Student: Which surface does this 88-residue minibinder cover on its target, a site-specific RNA endonuclease from Muldoonvirus?

The target sequence is: MSAEVHIRRSKIRRMFEQQFRVLNNKIEQAMINTGYGAKFHIKYSPHFLDRVIMRDIEEKSVLDLLSSFGNEVVFEEVMDYLFLPPVPDDMKLDPNVRYRELRLEITNGKLWIGLTADKVQHSPDTYGLCCRMGIVNEKRMAGKTSTRLIDLRKD

The starting binder is: MSSKEKAEKILSAVFDRIEVQLSEEERERAKEAKREAKRAVRKKINTEMALPEDASPEEEAEWLRRVAEEAERAYREFMALVERERRR

Folding the sequences together gives this model.
């Protein structure tokens, strides 16, 4: 990793840490405004950060897209997803149960961010959501198996 | 499953009846009203009627019965608005 890439990675990491705190405060406000008794906390993996750098994704574009999680309608859709039961580790599915999709994706039509829900809650009223993947693709289409899509173009 | 997940499941089941009782066009027109009705119930059950953190299983069961009653009341009020629009 060149010195230039390391410096950029550190700058983006510091920006994300600050801006994710701002976003998570907005998510808590959305919980209050919608009346849900639970919320989610958004974080990112080191892999997600590497994807942003390697794919030369503009940091502002990432933060702008993620800011929609503070919108009350989006918040409600995410909570409805999180309240579904997770797929069991042994993959023994009950045909009468609708399970949470394995991945959550959000898009504005150009940027796509993929997230996963934490397997274990850190507190009873807060779910973890981790950004795992980012891609710029204006031709990407919905319909991937076991993915819940939040498509901001349709709202 | 947490008490709040159980409560949300009840609320959703009550309001999902619109899939049978309303046309697709009516559901789309009433989308915002449905959202606001559900939010009002959530606010009540998580504030005025909040379940104590140390609630017993019996207290939880009674709370869930009250949640169901509030959800049903809100649903009836919502459907009354739909019926008024149908007569317009």
């Amino acid at each position: 990793m060149s010195a230039e890439v390391h410096i950029r990675r550190s700058k983006i990491r510091r920006m994300f840490e600050q801006q994710f705190r701002v976003l998570n405060n907005k998510i808590e406000q959305a919980m209050i405004n919608t009346g849900y008794g639970a919320k989610f906390h958004i974080k990112y993996s080191p892999h997600f950060l590497d994807r942003v750098i390697m794919r030369d994704i503009e940091e502002k574009s990432v933060l702008d897209l993620l800011s929609s999680f503070g919108n009350e309608v989006v918040f409600e859709e995410v909570m409805d997803y999180l309240f579904l039961p997770p797929v069991p580790d042994d993959m023994k599915l009950d045909p009468n149960v609708r399970y949470r999709e394995l991945r959550l994706e959000i898009t504005n039509g150009k940027l796509w961010i993929g997230l996963t829900a934490d397997k274990v809650q850190h507190s009873p009223d807060t779910y973890g959501l981790c950004c795992r993947m980012g891609i710029v693709n204006e031709k990407r289409m919905a319909g991937k198996t076991s993915t819940r899509l939040i498509d901001l173009r349709k709202d | 499953m947490s008490s709040k997940e159980k409560a949300e499941k009840i609320l959703s089941a009550v309001f999902d009846r619109i899939e049978v009782q309303l046309s697709e066009e009516e559901r789309e027109r009433a989308k915002e009203a449905k959202r606001e009705a559900k939010r009002a119930v959530r606010k009540k059950i998580n504030t005025e009627m909040a379940l104590p953190e140390d609630a017993s299983p019996e207290e939880e069961a009674e709370w869930l019965r009250r949640v169901a009653e509030e959800a049903e009341r809100a649903y009836r009020e919502f459907m009354a608005l739909v019926e008024r629009e149908r007569r317009r």

Tutor: It covers the target's stretch from N33 to G37, a helix running from E72 to F83, and nearby D125 and Y127, using its own first two helices. All structures and binding effects here are computed estimates, untested by experiment. Each step alters the template, meaning the best design so far.

Student: Is there any binding penalty from K4->E + E8->D + R42->E?

Tutor: Yes, a large predicted one, and the binder finds no reliable placement. In the template, K4 pairs with target D125, R42 with target E76, and E8 lies near target D80. Reversing those positive charges probably replaces attraction with repulsion. The starting design stays.

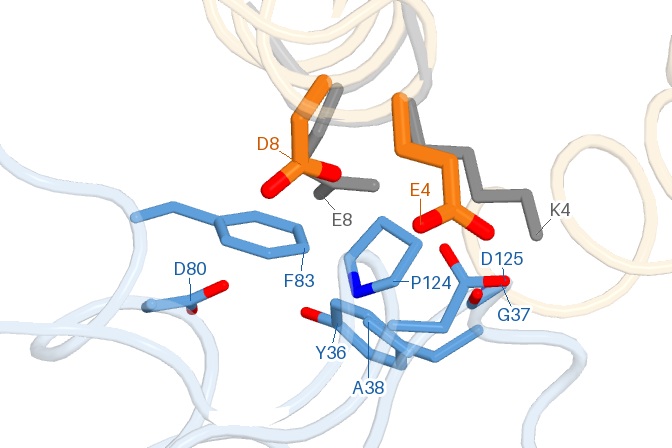
K4->E and E8->D laid onto the earlier pose near target G37, D80 and D125, with old side chains gray, new ones orange and target residues blue. Dashes in these pictures mark polar contacts in a single prediction; a bond that most other predictions lack is treated as absent in the text.

Student: Does R39->K + K43->Y make the binder bind better?

Tutor: No, predicted binding is worse, with an uncertain pose. On the second helix, R39 forms salt bridges with target E72 and E76, while K43 hydrogen-bonds to the backbone of target N33. Lysine keeps the charge but lacks arginine's broad bonding tip, and tyrosine is neutral and bulky. Either could be responsible.

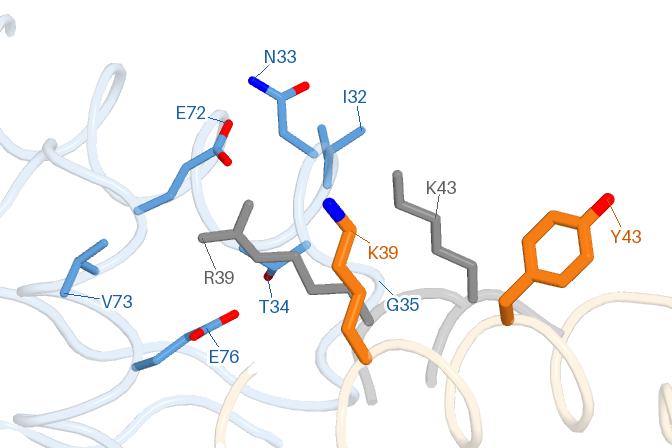
R39->K and K43->Y beside target N33, E72 and E76.

Student: What is your verdict on E5->F + E8->Y + R42->L: help, hindrance or neither?

Tutor: A major hindrance in the predictions, leaving no dependable pose. E5 and E8 both touch target F83, which might suit aromatic rings. However, these changes remove the groups through which E5 bonds to target Y127 and R42 to target Y36 and E76, so the rings aren't judged alone.

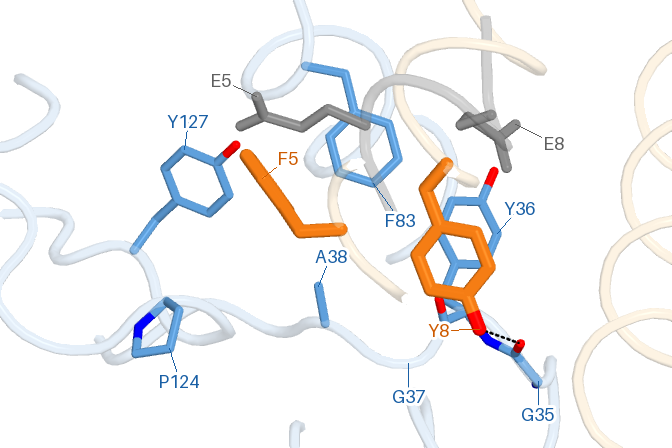
E8->Y and E5->F near target Y36, F83 and Y127.

Student: Does K4->R + R42->Y + N46->M cost any binding?

Tutor: Yes, the predicted cost is heavy, and the docking is unresolved. Position 4 stays positive, but tyrosine cannot replace R42's salt bridge, and methionine lacks the amide that suits N46's hydrogen bond to the backbone of target G35. I suspect those polar losses. We keep the starting design.

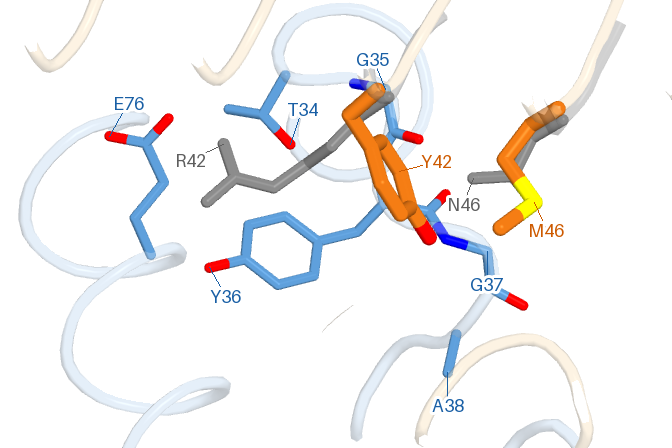
R42->Y and N46->M laid onto the earlier pose near target G35, Y36 and E76.

Student: Does binding improve with E5->I + K43->R?

Tutor: No, it is predicted to fall. I5 rests against target A38, giving up E5's contacts with target F83 and Y127. R43 keeps the positive charge but no longer holds target N33. The small new contact apparently doesn't repay the losses.

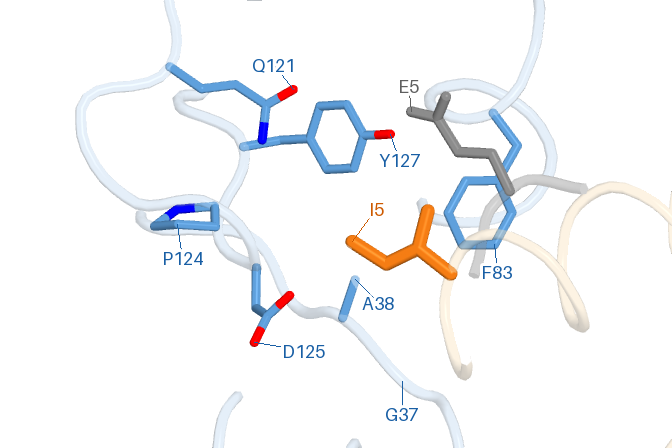
E5->I near target A38, F83 and Y127.

Student: Is S12->V + D16->E + E19->M a help, a hindrance or neither?

Tutor: A predicted help, and this becomes the template. None of these first-helix positions had a lasting target contact. Now V12 nestles against target D80, F83 and L84, the longer E16 reaches target L84 and pairs with target R148, and M19 meets target R98. Binder K9 also touches target F83, though R42 loses its salt bridge to target E76. Extending the interface with nonpolar contact and complementary charge probably explains the gain, but the credit is shared.

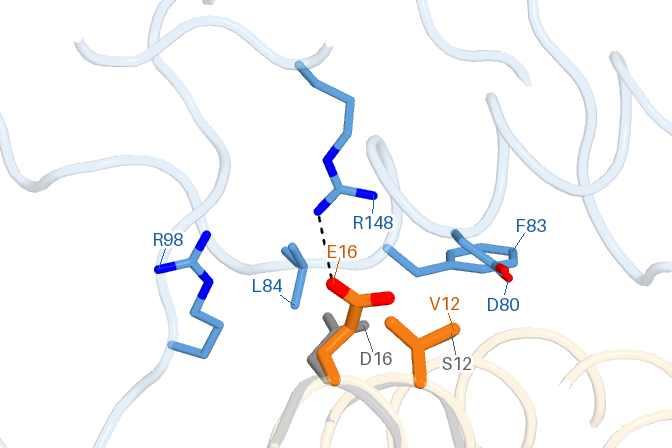
S12->V and D16->E near target F83, L84 and R148, with the old binder laid onto the new pose.

Student: Any penalty from E5->D + E8->F?

Tutor: None; the prediction is a bonus, so both changes enter the template. F8 keeps E8's contacts with target Y36 and F83 and adds target G35, plausibly because a ring suits those aromatic neighbors better than a carboxylate. The shorter D5 loses the hydrogen bond to target Y127 and only grazes the surface. Elsewhere, R42 regains its salt bridge and E16 gains a backbone hydrogen bond with target R98, while M19 slips away from it.

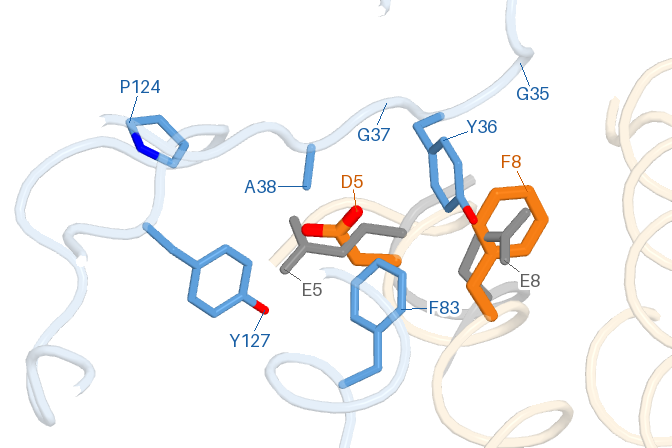
E5->D and E8->F beside target G35, Y36, F83 and Y127.

Student: Does D5->E make it bind better?

Tutor: No, predicted binding stays about the same, and the template keeps D5. Glutamate restores contact with target A38 and F83 and the hydrogen bond to target Y127, to no clear benefit. That points to F8 as the source of the previous gain.

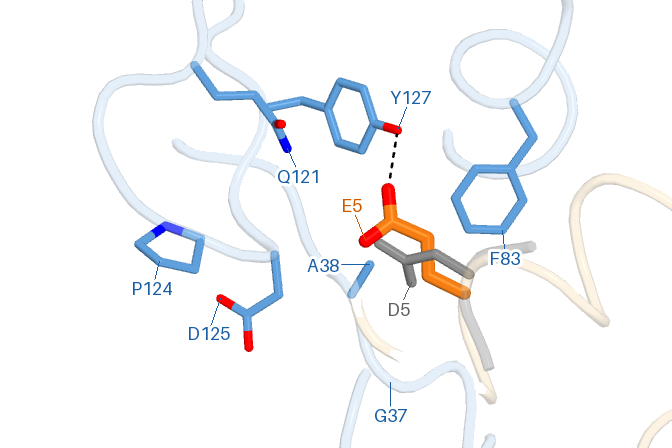
D5->E near target A38, F83 and Y127.

Student: And your verdict on K9->N?

Tutor: A severe hindrance, as modeled. K9 lies against target F83 and hydrogen-bonds to target Y127. Asparagine still touches F83 but bonds to its backbone instead of Y127, and binder E16 loses its hydrogen bond with target R98. Lysine's reach and charge may both matter near this acidic surface. K9 stays.

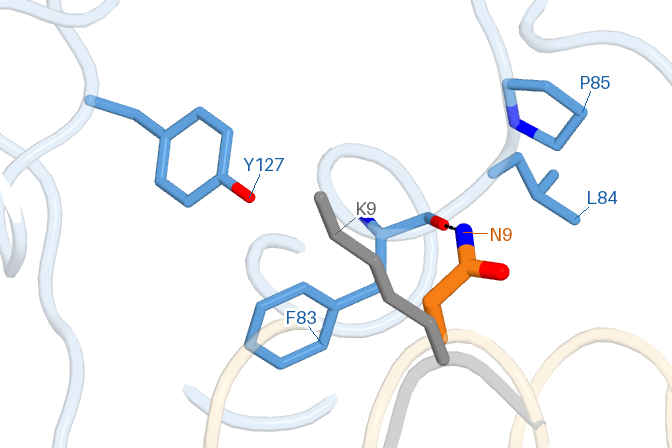
K9->N beside target F83 and Y127.

Student: Is there a penalty for D5->E + F8->I + K9->Q?

Tutor: Yes, predicted binding drops. E5 touches only target A38. I8 keeps target Y36 and F83 but misses G35, and Q9 trades lysine's contacts for a hydrogen bond to that F83's backbone. A new salt bridge between binder K31 and target E77 doesn't compensate. Since D5->E alone is neutral, positions 8 and 9 are the likelier causes.

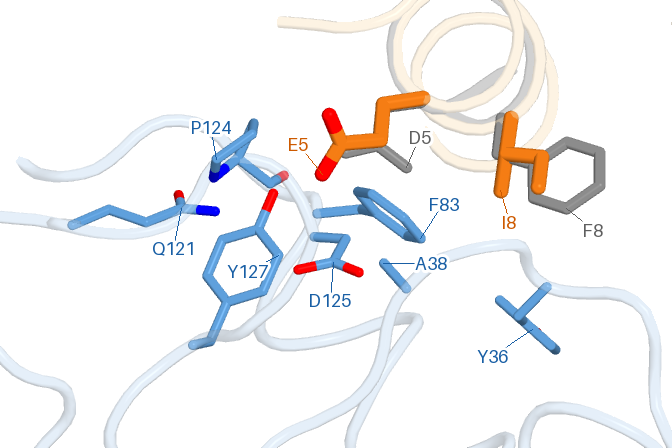
D5->E and F8->I near target Y36, A38 and F83.

Student: Does K34->L strengthen binding?

Tutor: Yes, predicted binding goes up, and L34 joins the template. Neither side chain at this second-helix position has a steady target contact, so direct contacts don't explain it. Leucine may steady the helix or its packing. Elsewhere, R42 adds a salt bridge to target D80 and K4 settles against target Y36, although E16 loses its backbone hydrogen bond with target R98.

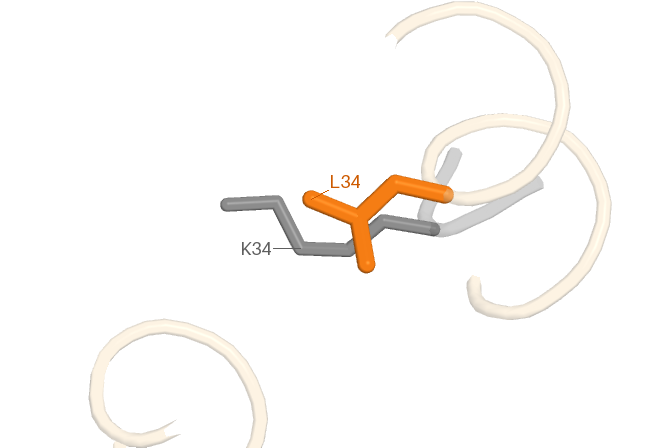
K34->L, with no target residue close enough to be drawn.

Student: Does K9->R + E16->K + N46->F help, hinder or do neither?

Tutor: It hinders greatly in the predictions, and no trustworthy pose emerges. The template's E16 pairs with target R98 and R148, so a lysine there would face like charges. F46 also can't supply a side-chain hydrogen bond to target G35. R9's own effect beside target F83 can't be separated out.

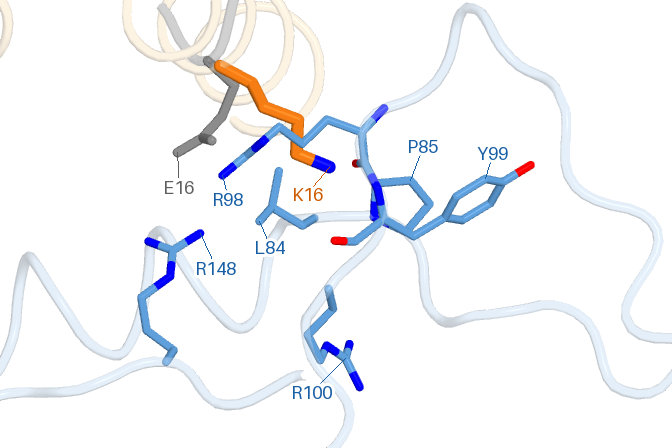
E16->K laid onto the earlier pose near target L84, R98 and R148.

Student: Any binding cost from F8->M + K9->M + V12->I?

Tutor: Yes, a steep predicted one. M8 loses target G35, but otherwise these positions keep their partners around target F83. Elsewhere, K4 loses its hydrogen bond to that G35, and R39 and R42 pack less against target E76. The contacts only partly explain so large a drop; shape and K9's charge may matter beyond simple greasiness.

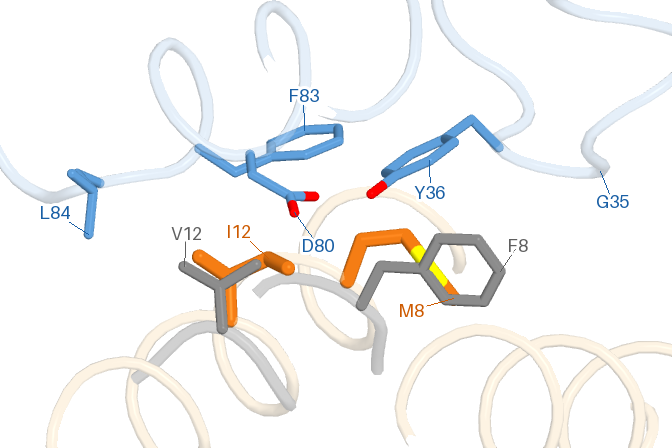
V12->I and F8->M beside target Y36, F83 and L84.

Student: Is binding better with D5->Y + R35->P?

Tutor: No, it is predicted to be far worse, with no settled pose. In the template, D5 touches target F83 and R35 touches target V73. Proline lacks the backbone hydrogen a helix needs and may distort the second helix, while tyrosine could crowd position 5.

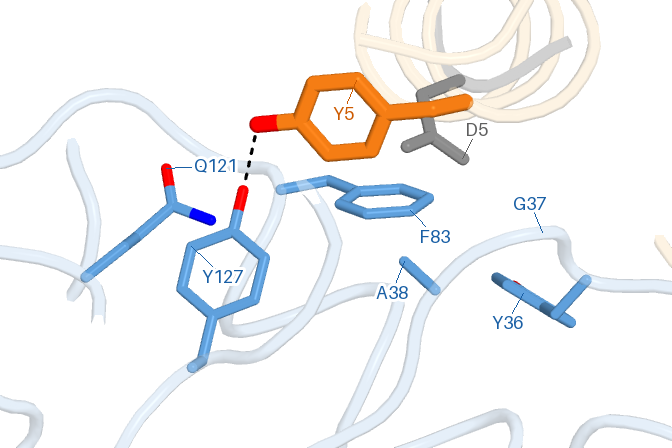
D5->Y near target A38, F83 and Y127.

Student: How would you judge E16->V + R39->G?

Tutor: As a serious predicted hindrance, with the binder's placement in doubt. Valine cannot make E16's salt bridges to target R98 and R148, and glycine removes R39's to target E76. Glycine also tends to loosen helices, so both pairing and fold may suffer.

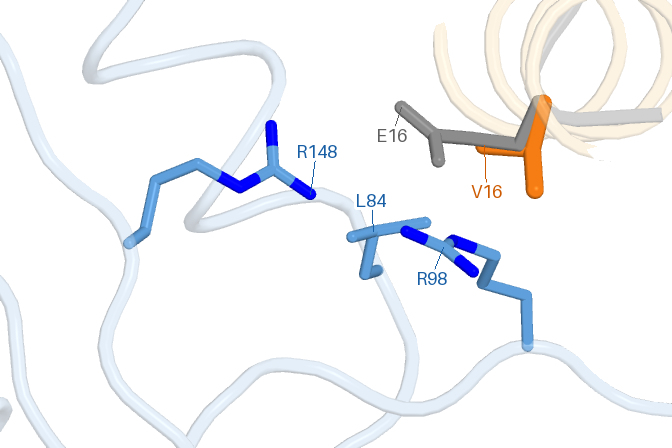
E16->V laid onto the earlier pose near target L84, R98 and R148.

Student: Does K4->Y + V20->D carry a penalty?

Tutor: Yes, a large one in the modeling. K4 hydrogen-bonds to the backbone of target G35 and lies against target Y36, whereas Y4 makes no lasting contact. D20, like V20, only brushes target R98 despite its complementary charge. R42's salt bridge to target D80 also disappears. Losing K4's contacts is a plausible cause, though it isn't isolated.

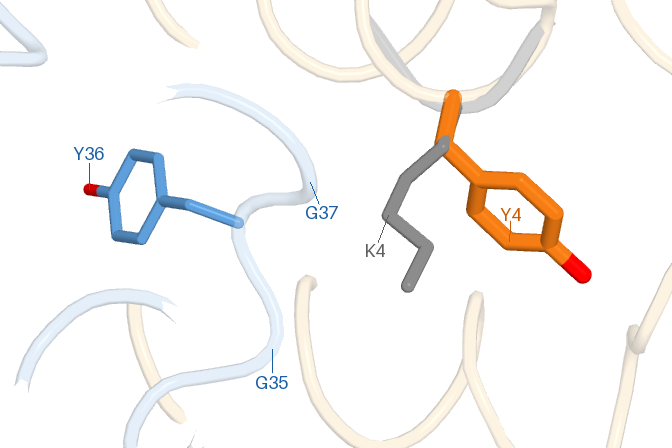
K4->Y beside target G35, Y36 and G37.

Student: Does E16->A + R35->L + R42->L improve binding?

Tutor: No, predicted binding is much worse, and the pose is unreliable. Leucine might suit R35's neighbor, target V73. But alanine removes E16's salt bridges, and L42 can neither pair with target E76 and D80 nor hydrogen-bond to target Y36. Both helices probably lose their charged anchors.

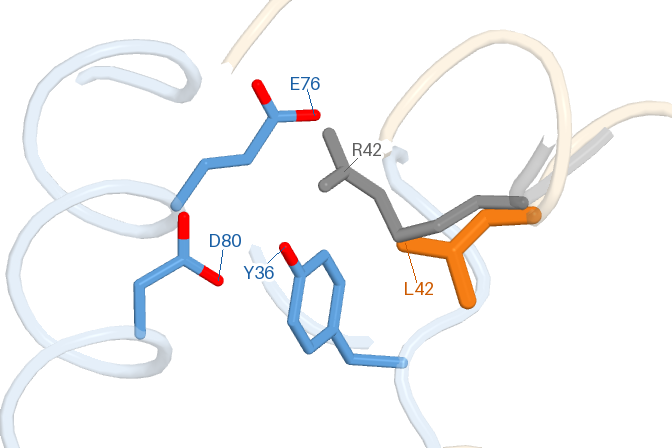
R42->L near target Y36, E76 and D80.

Student: Help, hindrance or neither for V12->S + A30->Y?

Tutor: A big hindrance, by prediction. S12 swaps valine's packing against target D80, F83 and L84 for a hydrogen bond to that D80's backbone, and K4 loses its hold on target G35 and Y36. Position 30 has no steady target contact either way. Lost nonpolar packing seems the likelier cause, though Y30 could act indirectly.

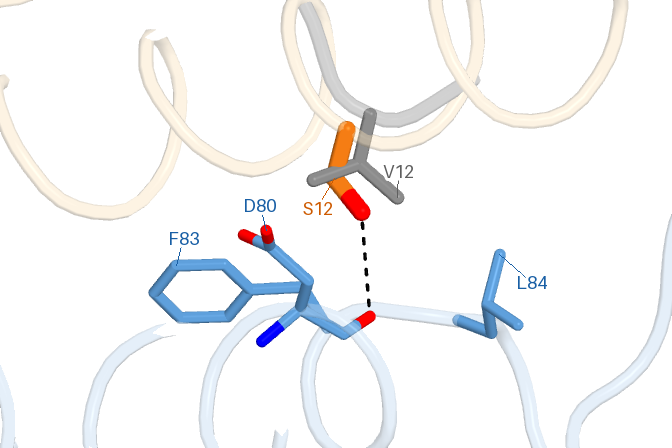
V12->S beside target D80, F83 and L84.

Student: Which design is best overall?

Tutor: The template carrying E5->D + E8->F + S12->V + D16->E + E19->M + K34->L. It is predicted to bind far better than the start, with a confidently modeled interface.

Its sequence is: MSSKDKAFKILVAVFERIMVQLSEEERERAKEALREAKRAVRKKINTEMALPEDASPEEEAEWLRRVAEEAERAYREFMALVERERRR

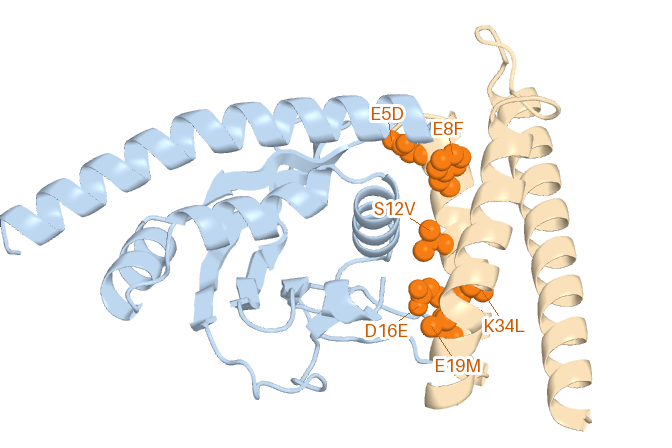
The whole final complex, with the target pale blue, the binder pale orange and side chains that differ from the start as orange spheres.

Student: So what does this target want from a binder?

Tutor: The predictions favor nonpolar packing flanked by matched charges. On the binder's first helix, that means an aromatic F8 against target Y36 and F83, a compact V12 against target F83 and L84, and an acidic E16 facing target R98 and R148. They also favor lysine at 9, beside target F83, and at 4, by target G35. Position 5 accepts either acidic residue.

On the second helix, they favor positive K38, R39 and R42 facing target E76 and D80, polar N46 bonding to target G35, and leucine at 34, away from the target.

They argue against asparagine at 9 and, less specifically because those changes come in groups, against removing or reversing the interface charges, making position 12 polar, or putting proline or glycine in the second helix.